# Antibody replacements against ribonuclease P protein

This antibody Fv covers a patch of helices and neighbouring loops on the ribonuclease P protein component from Eubacteriales.

Target sequence: MPTYEKLKRNIDFTRVYRRGQHYSGRYLVLHAFKRREKERDALPRVGFAVAKKTRSSVERNRMKRLLREVFRLSELQLLPGNDIIVTARWQDQEPDQKTLGKELLYLLRKMELTKEA

Starting design: VH: EVQLVQSGAEVKKPGSSVKVSCKASGGTSKIYIISWVRQAPGQGLEWMGGIFVFFDITNYAQKFQGRVTITADESTSTAYMELSSLRSEDTAVYYCARTPGKRSKDHSWGQGTLVTVSS VL: NFMLTQPHSVSESPGKTVTISCTRSSGRISDYNVYWYQQRPGSAPTTVIYRDSNRPSGVPDRFSGSIDSSSNSASLTISGLKTEDEADYYCQSGNFLFIGLVFGGGTKLTVL

Predicted complex (target, then binder):
């Protein structure tokens, strides 16, 4: 069984950005929106983004794939009823999998989006 | 199903160190959390620390900070706990335990390693 | 840091139901996973409940775990008690990224 659903529609991304809360780290920004009461038991939805400063489509797709893999390998218990956008950004050196994972875990916990494993 | 097999019993003198190994086999999890837990004779379970192997994140109980070092070698699927500056009150059975993740249903404890510290 | 408080001992007759409590001293218990372990004399612990209320394979459904946010506690409930259930039981909970993982003091269950 999947642990989360893909956040797909532009309107859902817009709602998270406009109505949600966010927290920033060195390489990641997380935006999260708590869905309505009747949806609070539904699977969390996750979207992945890369800030425009990263430039090429190859780089963007590589980072998105890396973020998906970090999410899968971490085995984190995401809380239901949340829409989450994980946005990667970096300047010179791309962060590696472990660096992204540590920051992701920190941000998810700060925003109360996961239980400790 | 993951099995955790620990190194054998040890007798140590005060002031020395002990390093206990914990080898995982039978499972395929590439990510797991290994906790180290001890139990003095007639006493309850006491968490010493743990390692989240995928992220290389370690943490130690405040009581053991500075005396305990936990490491893992992914290539051999083995975790290690080293306790230094041993005292008689460190006499205990030391367990490793795999903390279950969402994808893993394996809930395993090692068989325990008796460490006796005596002069 | 925080503490988990369990009763020192509980007893009940075969076939009856027992509940062992585990109260968290600070932080909301519902924010963290709770685990329950069974330990028979001379043996390593085994897991009977993980992530609050889930049973590993091979654990009978008469073992159940629950969370009560109002009392900031977790409970292990064992129904249809059998003599083989006589053991020590420990709860465990933690903090962010397994920092400050803590065991309760343990509860000796006697089945009379």
């Amino acid at each position: 069984m999947p642990t989360y659903e893909k956040l797909k529609r532009n309107i859902d991304f817009t709602r998270v950005y406009r109505r949600g809360q966010h927290y920033s780290g060195r390489y990641l920004v997380l935006h999260a929106f708590k869905r309505r009461e009747k949806e609070r038991d539904a699977l969390p939805r996750v979207g992945f983004a890369v800030a425009k400063k990263t430039r090429s489509s190859v780089e963007r797709n590589r980072m998105k794939r890396l973020l998906r893999e970090v999410f899968r390998l971490s085995e984190l218990q995401l809380l239901p009823g949340n829409d989450i956008i994980v946005t990667a950004r970096w300047q010179d050196q791309e962060p590696d999998q472990k660096t992204l994972g540590k920051e992701l875990l920190y941000l998810l916990r700060k925003m109360e989006l996961t239980k400790e494993a | 199903e993951v099995q955790l097999v620990q190194s054998g019993a040890e007798v140590k003198k005060p002031g020395s160190s002990v390093k206990v190994s914990c080898k995982a086999s039978g499972g395929t999890s590439k990510i797991y959390i290994i906790s180290w837990v001890r139990q003095a004779p007639g006493q309850g379970l006491e968490w010493m620390g743990g390692i989240f192997v995928f992220f290389d994140i370690t943490n130690y109980a405040q009581k053991f900070q500075g005396r305990v070092t936990i490491t893992a070698d992914e290539s051999t699927s083995t975790a290690y706990m080293e306790l230094s500056s041993l005292r008689s009150e460190d006499t205990a059975v030391y367990y490793c335990a795999r903390t279950p993740g969402k994808r893993s249903k394996d809930h395993s404890w090692g068989q325990g390693t008796l460490v006796t510290v005596s002069s | 840091n925080f503490m988990l408080t369990q009763p020192h001992s509980v007893s009940e007759s075969p076939g009856k139901t027992v509940t062992i409590s585990c109260t968290r001293s600070s932080g909301r218990i519902s924010d963290y996973n709770v685990y329950w372990y069974q330990q028979r004399p001379g043996s390593a612990p085994t897991t009977v409940i993980y992530r609050d209320s889930n049973r590993p394979s091979g654990v009978p459904d008469r073992f159940s775990g629950s969370i009560d946010s109002s009392s900031n506690s977790a409970s292990l409930t064992i129904s249809g008690l059998k003599t083989e259930d006589e053991a020590d039981y420990y709860c465990q909970s933690g903090n962010f990224l397994f920092i400050g993982l803590v065991f309760g003091g343990g509860t000796k269950l006697t089945v009379l």

Every structure here is predicted, and every verdict comes from scoring those models, not from measurement. Binder residues carry HC (heavy chain) or LC (light chain) and are numbered sequentially along each chain; unmarked residues are the target's. Each mutant is compared with the template, the best design so far.

## HC Phe55Gln, HC Thr99Val, HC Lys102Ser, LC Asn95His

Problem: HC Phe55 rests against Ser74, Gly101 and Leu105, and HC Lys102 against Thr3. HC Thr99 grazes Ala117, and LC Asn95 grazes Glu116. How does this mutant fare?

Solution: It is inferior by the score. No reliable pose emerges, though losing aromatic packing is a plausible cause.

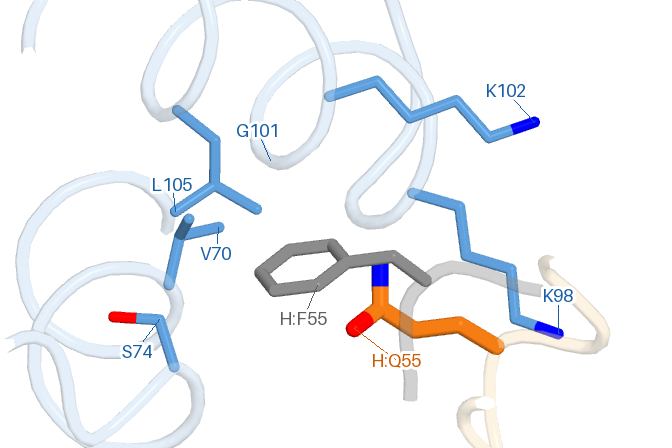
HC Phe55Gln, overlaid on the template's pose near Ser74, Gly101 and Leu105, with the old side chain gray, the new orange and target residues blue. Throughout, dashed lines are the polar contacts of just the one model drawn; some don't hold up in repeat predictions, and the text doesn't count them.

## HC Phe54His, HC Phe55Val

Problem: In CDR-H2, HC Phe54 touches Leu73 and Gln97, while HC Phe55 covers Gly101 and its surroundings. What do smaller residues do here?

Solution: The modelled interface deteriorates, and the pose is uncertain. These helices may need larger rings to cover them.

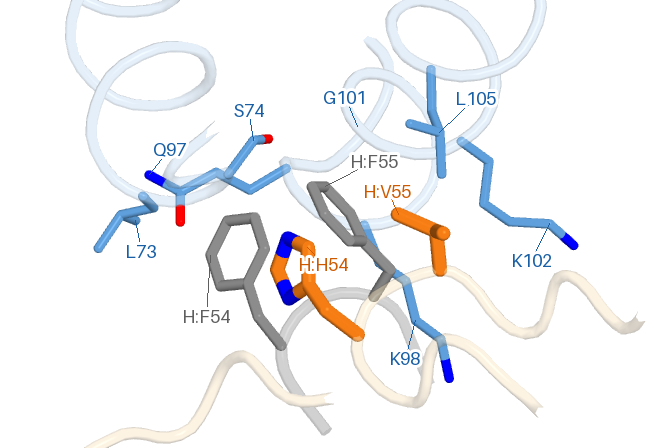
HC Phe54His and HC Phe55Val near Leu73, Gln97 and Leu105.

## HC Phe55Ile, LC Tyr32Gln

Problem: HC Phe55 contacts Ser74, Gly101 and Leu105, while LC Tyr32 brushes Lys115 and Glu116. What follows when both rings go?

Solution: The mutant scores as inferior, without a dependable pose. Hydrophobicity alone may not suffice at HC 55, although the LC replacement could contribute.

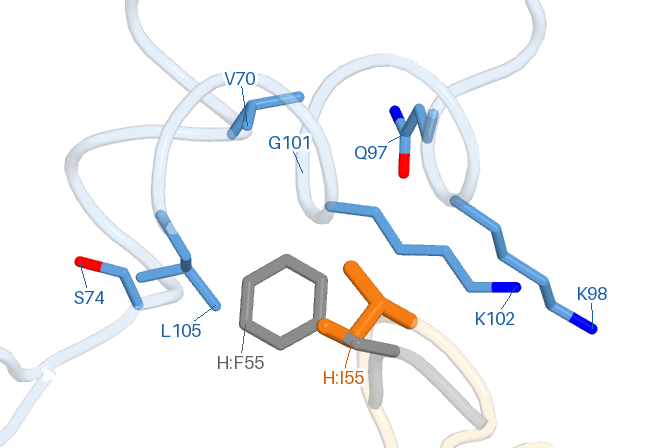
HC Phe55Ile near Ser74, Gly101 and Leu105.

## HC Phe54Asp, LC Ile99Arg

Problem: HC Phe54 lies against Leu73 and Gln97, and LC Ile99 skims Glu116. How do charges fare here?

Solution: The modelled interface deteriorates, so the starting design remains the template. The pose is unresolved, but aspartate probably suits nonpolar Leu73 poorly.

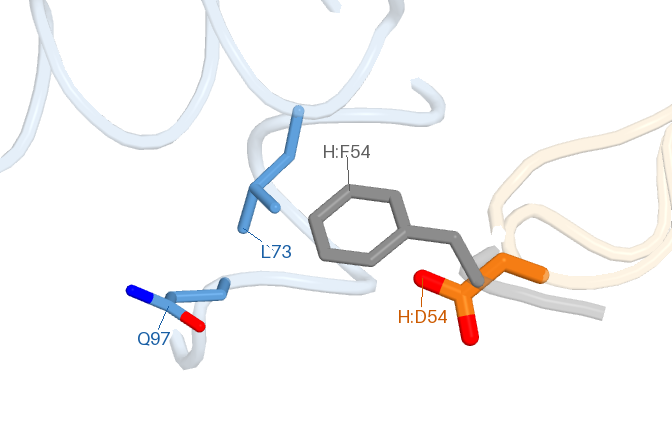
HC Phe54Asp beside Leu73 and Gln97.

## HC Lys102Leu, LC Leu101Val

Problem: HC Lys102, in CDR-H3, meets Thr3, while LC Leu101 hardly reaches Glu116. What is the effect?

Solution: The mutant is far superior by the score and becomes the template. HC Leu102 packs against Glu75 and Gln77, and both its backbone and that of HC Arg103 hydrogen-bond to Glu75. LC Val101 makes no lasting contact, so better seating of CDR-H3 is the likelier explanation.

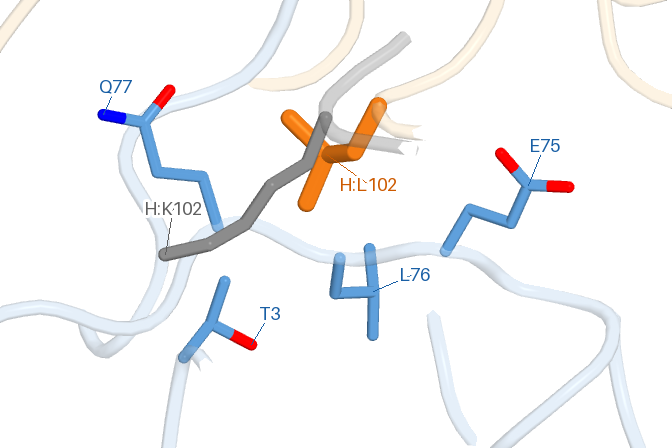
HC Lys102Leu among Thr3, Glu75, Leu76 and Gln77.

## HC Phe54Tyr, LC Phe96Trp, LC Phe98Gln, LC Val101Leu

Problem: HC Phe54 now touches Leu73 and Lys98. In CDR-L3, LC Phe96 meets Arg109 and Thr114, LC Phe98 grazes Glu116 and Ala117, and LC Val101 has no steady partner. How does the mutant compare?

Solution: The modelled interface improves greatly, and all four replacements carry forward. HC Tyr54 hydrogen-bonds to Gln97, and LC Trp96 rests on Ala117. LC Gln98 lies against Arg109 and Glu112, hydrogen-bonding to Thr114 and the backbone of Leu113 and Thr114. These polar contacts plausibly outweigh a lost salt bridge between LC Asp52 and Lys115.

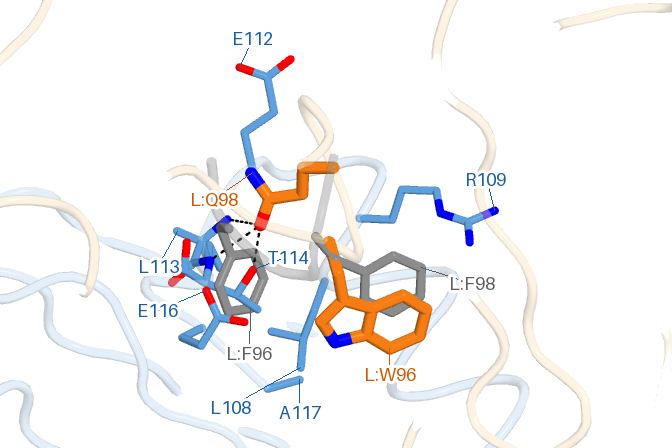
LC Phe98Gln and LC Phe96Trp near Arg109, Thr114 and Ala117, with the old binder overlaid on the new pose.

## HC Tyr54Phe, LC Leu101Lys

Problem: HC Tyr54 bonds to Gln97 and touches Lys98, while LC Leu101 lacks a stable contact. What comes of removing a hydroxyl and adding a charge?

Solution: The result is inferior by the score, despite salt bridges from LC Lys101 to Glu116 and LC Asp52 to Lys115. HC Phe54 meets Leu73 and Lys98 but cannot hydrogen-bond to Gln97, which may explain the decline.

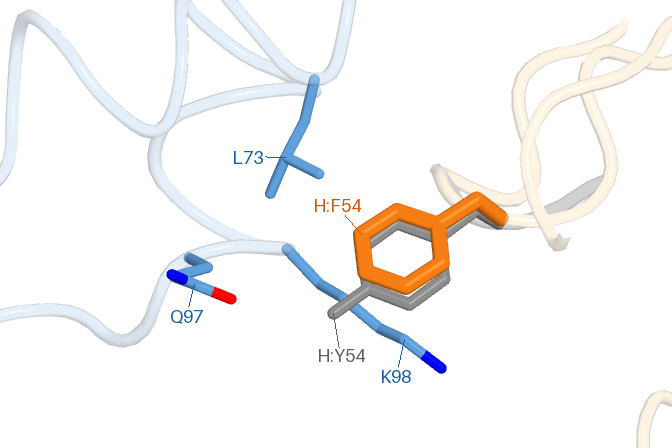
HC Tyr54Phe beside Leu73, Gln97 and Lys98.

## HC Ile57Val, HC Leu102Trp

Problem: HC Ile57 contacts target Lys102 and Leu105. HC Leu102 touches Thr3, Glu75, Leu76 and Gln77. What if one shrinks and the other grows?

Solution: The modelled interface improves, giving a new template. HC Val57 keeps the same partners, HC Trp102 covers Thr3 and Glu75, and HC Asp56 gains a backbone hydrogen bond to target Lys102. That bond or the broad indole ring may be responsible.

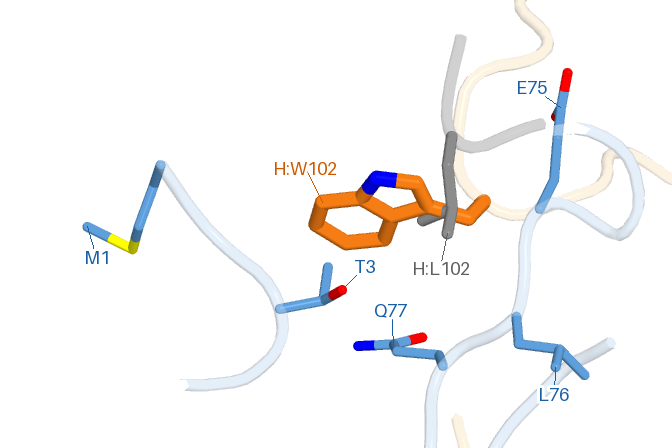
HC Leu102Trp near Met1, Thr3 and Glu75.

## HC Tyr54Asp, LC Arg28Gln

Problem: HC Tyr54 engages Gln97 and Lys98. LC Arg28 lies against like-charged Arg40 and forms a salt bridge with Asp41. What happens when both change?

Solution: The mutant is far inferior by the score, with no trustworthy pose. Losing the ring at HC 54 is again a likely cause.

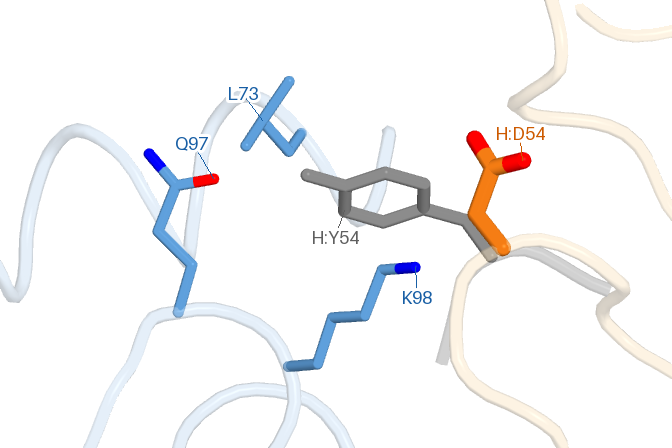
HC Tyr54Asp, overlaid on the template's pose near Leu73, Gln97 and Lys98.

## HC Asp56Gly, HC Ser104Ala

Problem: HC Asp56 holds target Lys102 through a salt bridge and a backbone hydrogen bond, and HC Ser104 brushes Glu75. Does trimming them matter?

Solution: The score is essentially unchanged, and the template stays. HC Gly56 only grazes target Lys102, and HC Ala104 has no steady contact. Perhaps water compensates for the lost bonds.

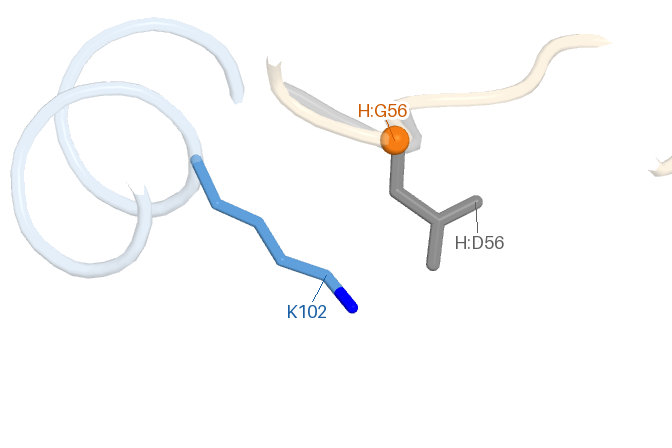
HC Asp56Gly beside target Lys102.

## HC Ile31Lys, HC Gly101Ser, LC Tyr32Phe, LC Gln98Phe

Problem: HC Ile31 touches Leu73 and Glu75, HC Gly101 skims Glu75, LC Tyr32 meets Lys115, and LC Gln98 bonds to Leu113 and Thr114. Where does this mutant rank?

Solution: The modelled interface deteriorates sharply, and the pose shifts. HC Ser101 hydrogen-bonds to Glu75, while LC Phe98 settles on Leu105 and Arg109. Losing the glutamine's hydrogen bonds is probably costly.

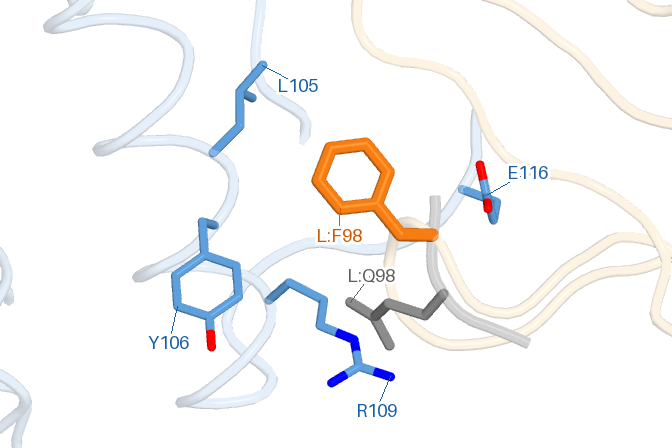
LC Gln98Phe near Leu105, Arg109 and Glu116, with the old binder overlaid on the new pose.

## HC Phe55Tyr, HC Asp56Trp, HC Val57Tyr, LC Trp96Ile

Problem: HC Phe55 sits among Leu73, Ser74, Lys98, Gly101 and Leu105. HC Asp56 and HC Val57 contact target Lys102, and LC Trp96 meets Ala117. What does resizing them do?

Solution: By the score, this mutant is far inferior. HC Tyr55 loses Leu73 and Lys98, HC Tyr57 moves to Arg109, and HC Trp56 and LC Ile96 make only glancing contact. The enlarged CDR-H2 may fit the helices poorly.

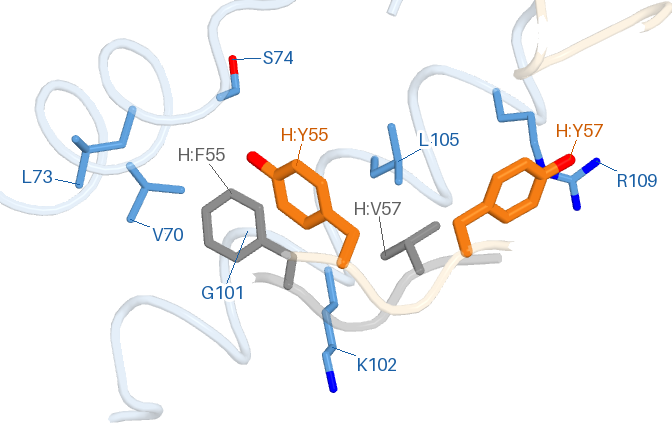
HC Phe55Tyr and HC Val57Tyr near Ser74, Leu105 and Arg109.

## HC Ile31Lys, LC Tyr32Phe

Problem: HC Ile31 lies on Leu73 and Glu75, and LC Tyr32 on Lys115. What do these two replacements do by themselves?

Solution: The modelled interface holds level, and the template stays. HC Lys31 still reaches Leu73, and LC Phe32 still meets Lys115. This suggests that the earlier decline involving this pair required LC Gln98Phe, HC Gly101Ser or both.

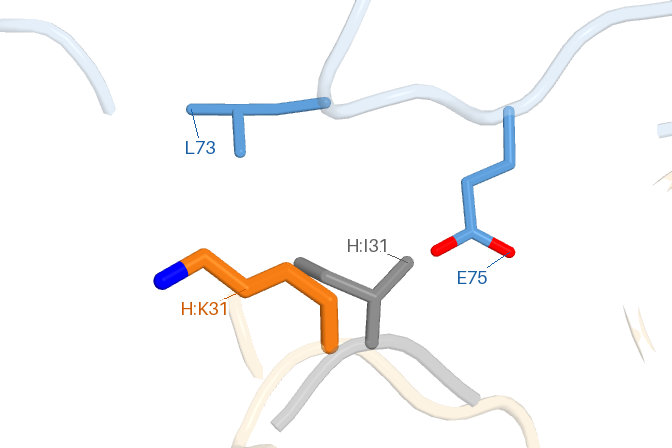
HC Ile31Lys beside Leu73 and Glu75.

## HC Ile31His, LC Arg28Asp

Problem: HC Ile31 contacts Leu73 and Glu75, and LC Arg28 contacts Arg40 and Asp41. How do a histidine and a reversed charge fare?

Solution: The mutant is comparable by the score and is not kept. HC His31 retains Leu73, while LC Asp28 loses steady contact, suggesting that the Asp41 salt bridge is dispensable.

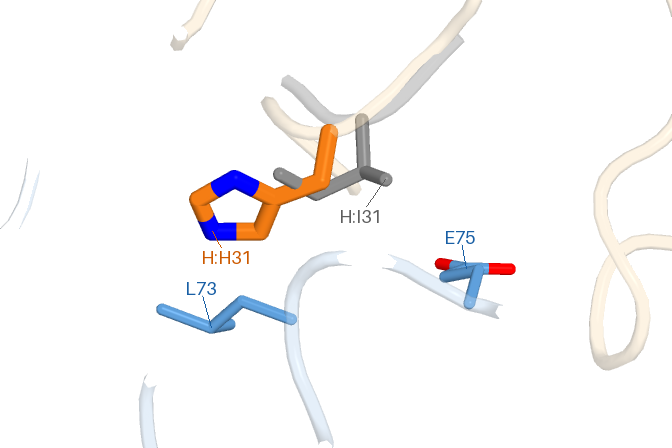
HC Ile31His beside Leu73 and Glu75.

## The best design and what the target wants

The best design, far superior to the start by the score, carries HC Phe54Tyr, HC Ile57Val, HC Lys102Trp, LC Phe96Trp and LC Phe98Gln.

Final design: VH: EVQLVQSGAEVKKPGSSVKVSCKASGGTSKIYIISWVRQAPGQGLEWMGGIFVYFDVTNYAQKFQGRVTITADESTSTAYMELSSLRSEDTAVYYCARTPGWRSKDHSWGQGTLVTVSS VL: NFMLTQPHSVSESPGKTVTISCTRSSGRISDYNVYWYQQRPGSAPTTVIYRDSNRPSGVPDRFSGSIDSSSNSASLTISGLKTEDEADYYCQSGNWLQIGLVFGGGTKLTVL

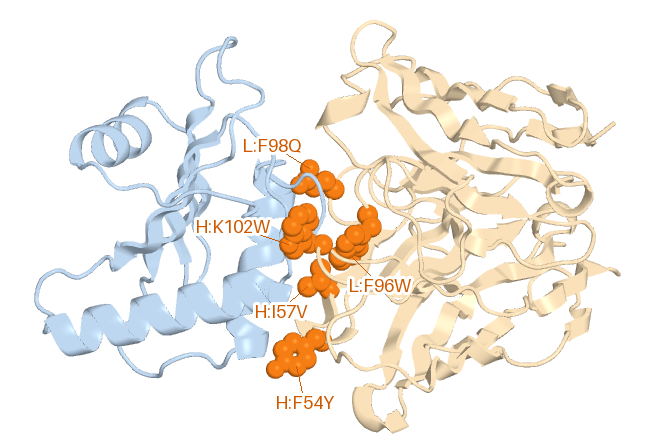
The final complex, with the target pale blue, the binder pale orange and side chains that differ from the start as orange spheres.

Because replacements come in groups, individual preferences are inferences. Against the helices, the predictions favor tyrosine at HC 54 to reach Gln97, phenylalanine at HC 55 over Gly101 and Leu105, and a compact hydrophobic residue at HC 57. Against the loops, they favor a large hydrophobic residue at HC 102 near Thr3 and Glu75, and glutamine at LC 98 to hydrogen-bond with Leu113 and Thr114.

HC 31 and LC 28 appear tolerant. The models argue against removing the rings at HC 54 and HC 55, crowding CDR-H2 with bulkier residues, or returning phenylalanine to LC 98.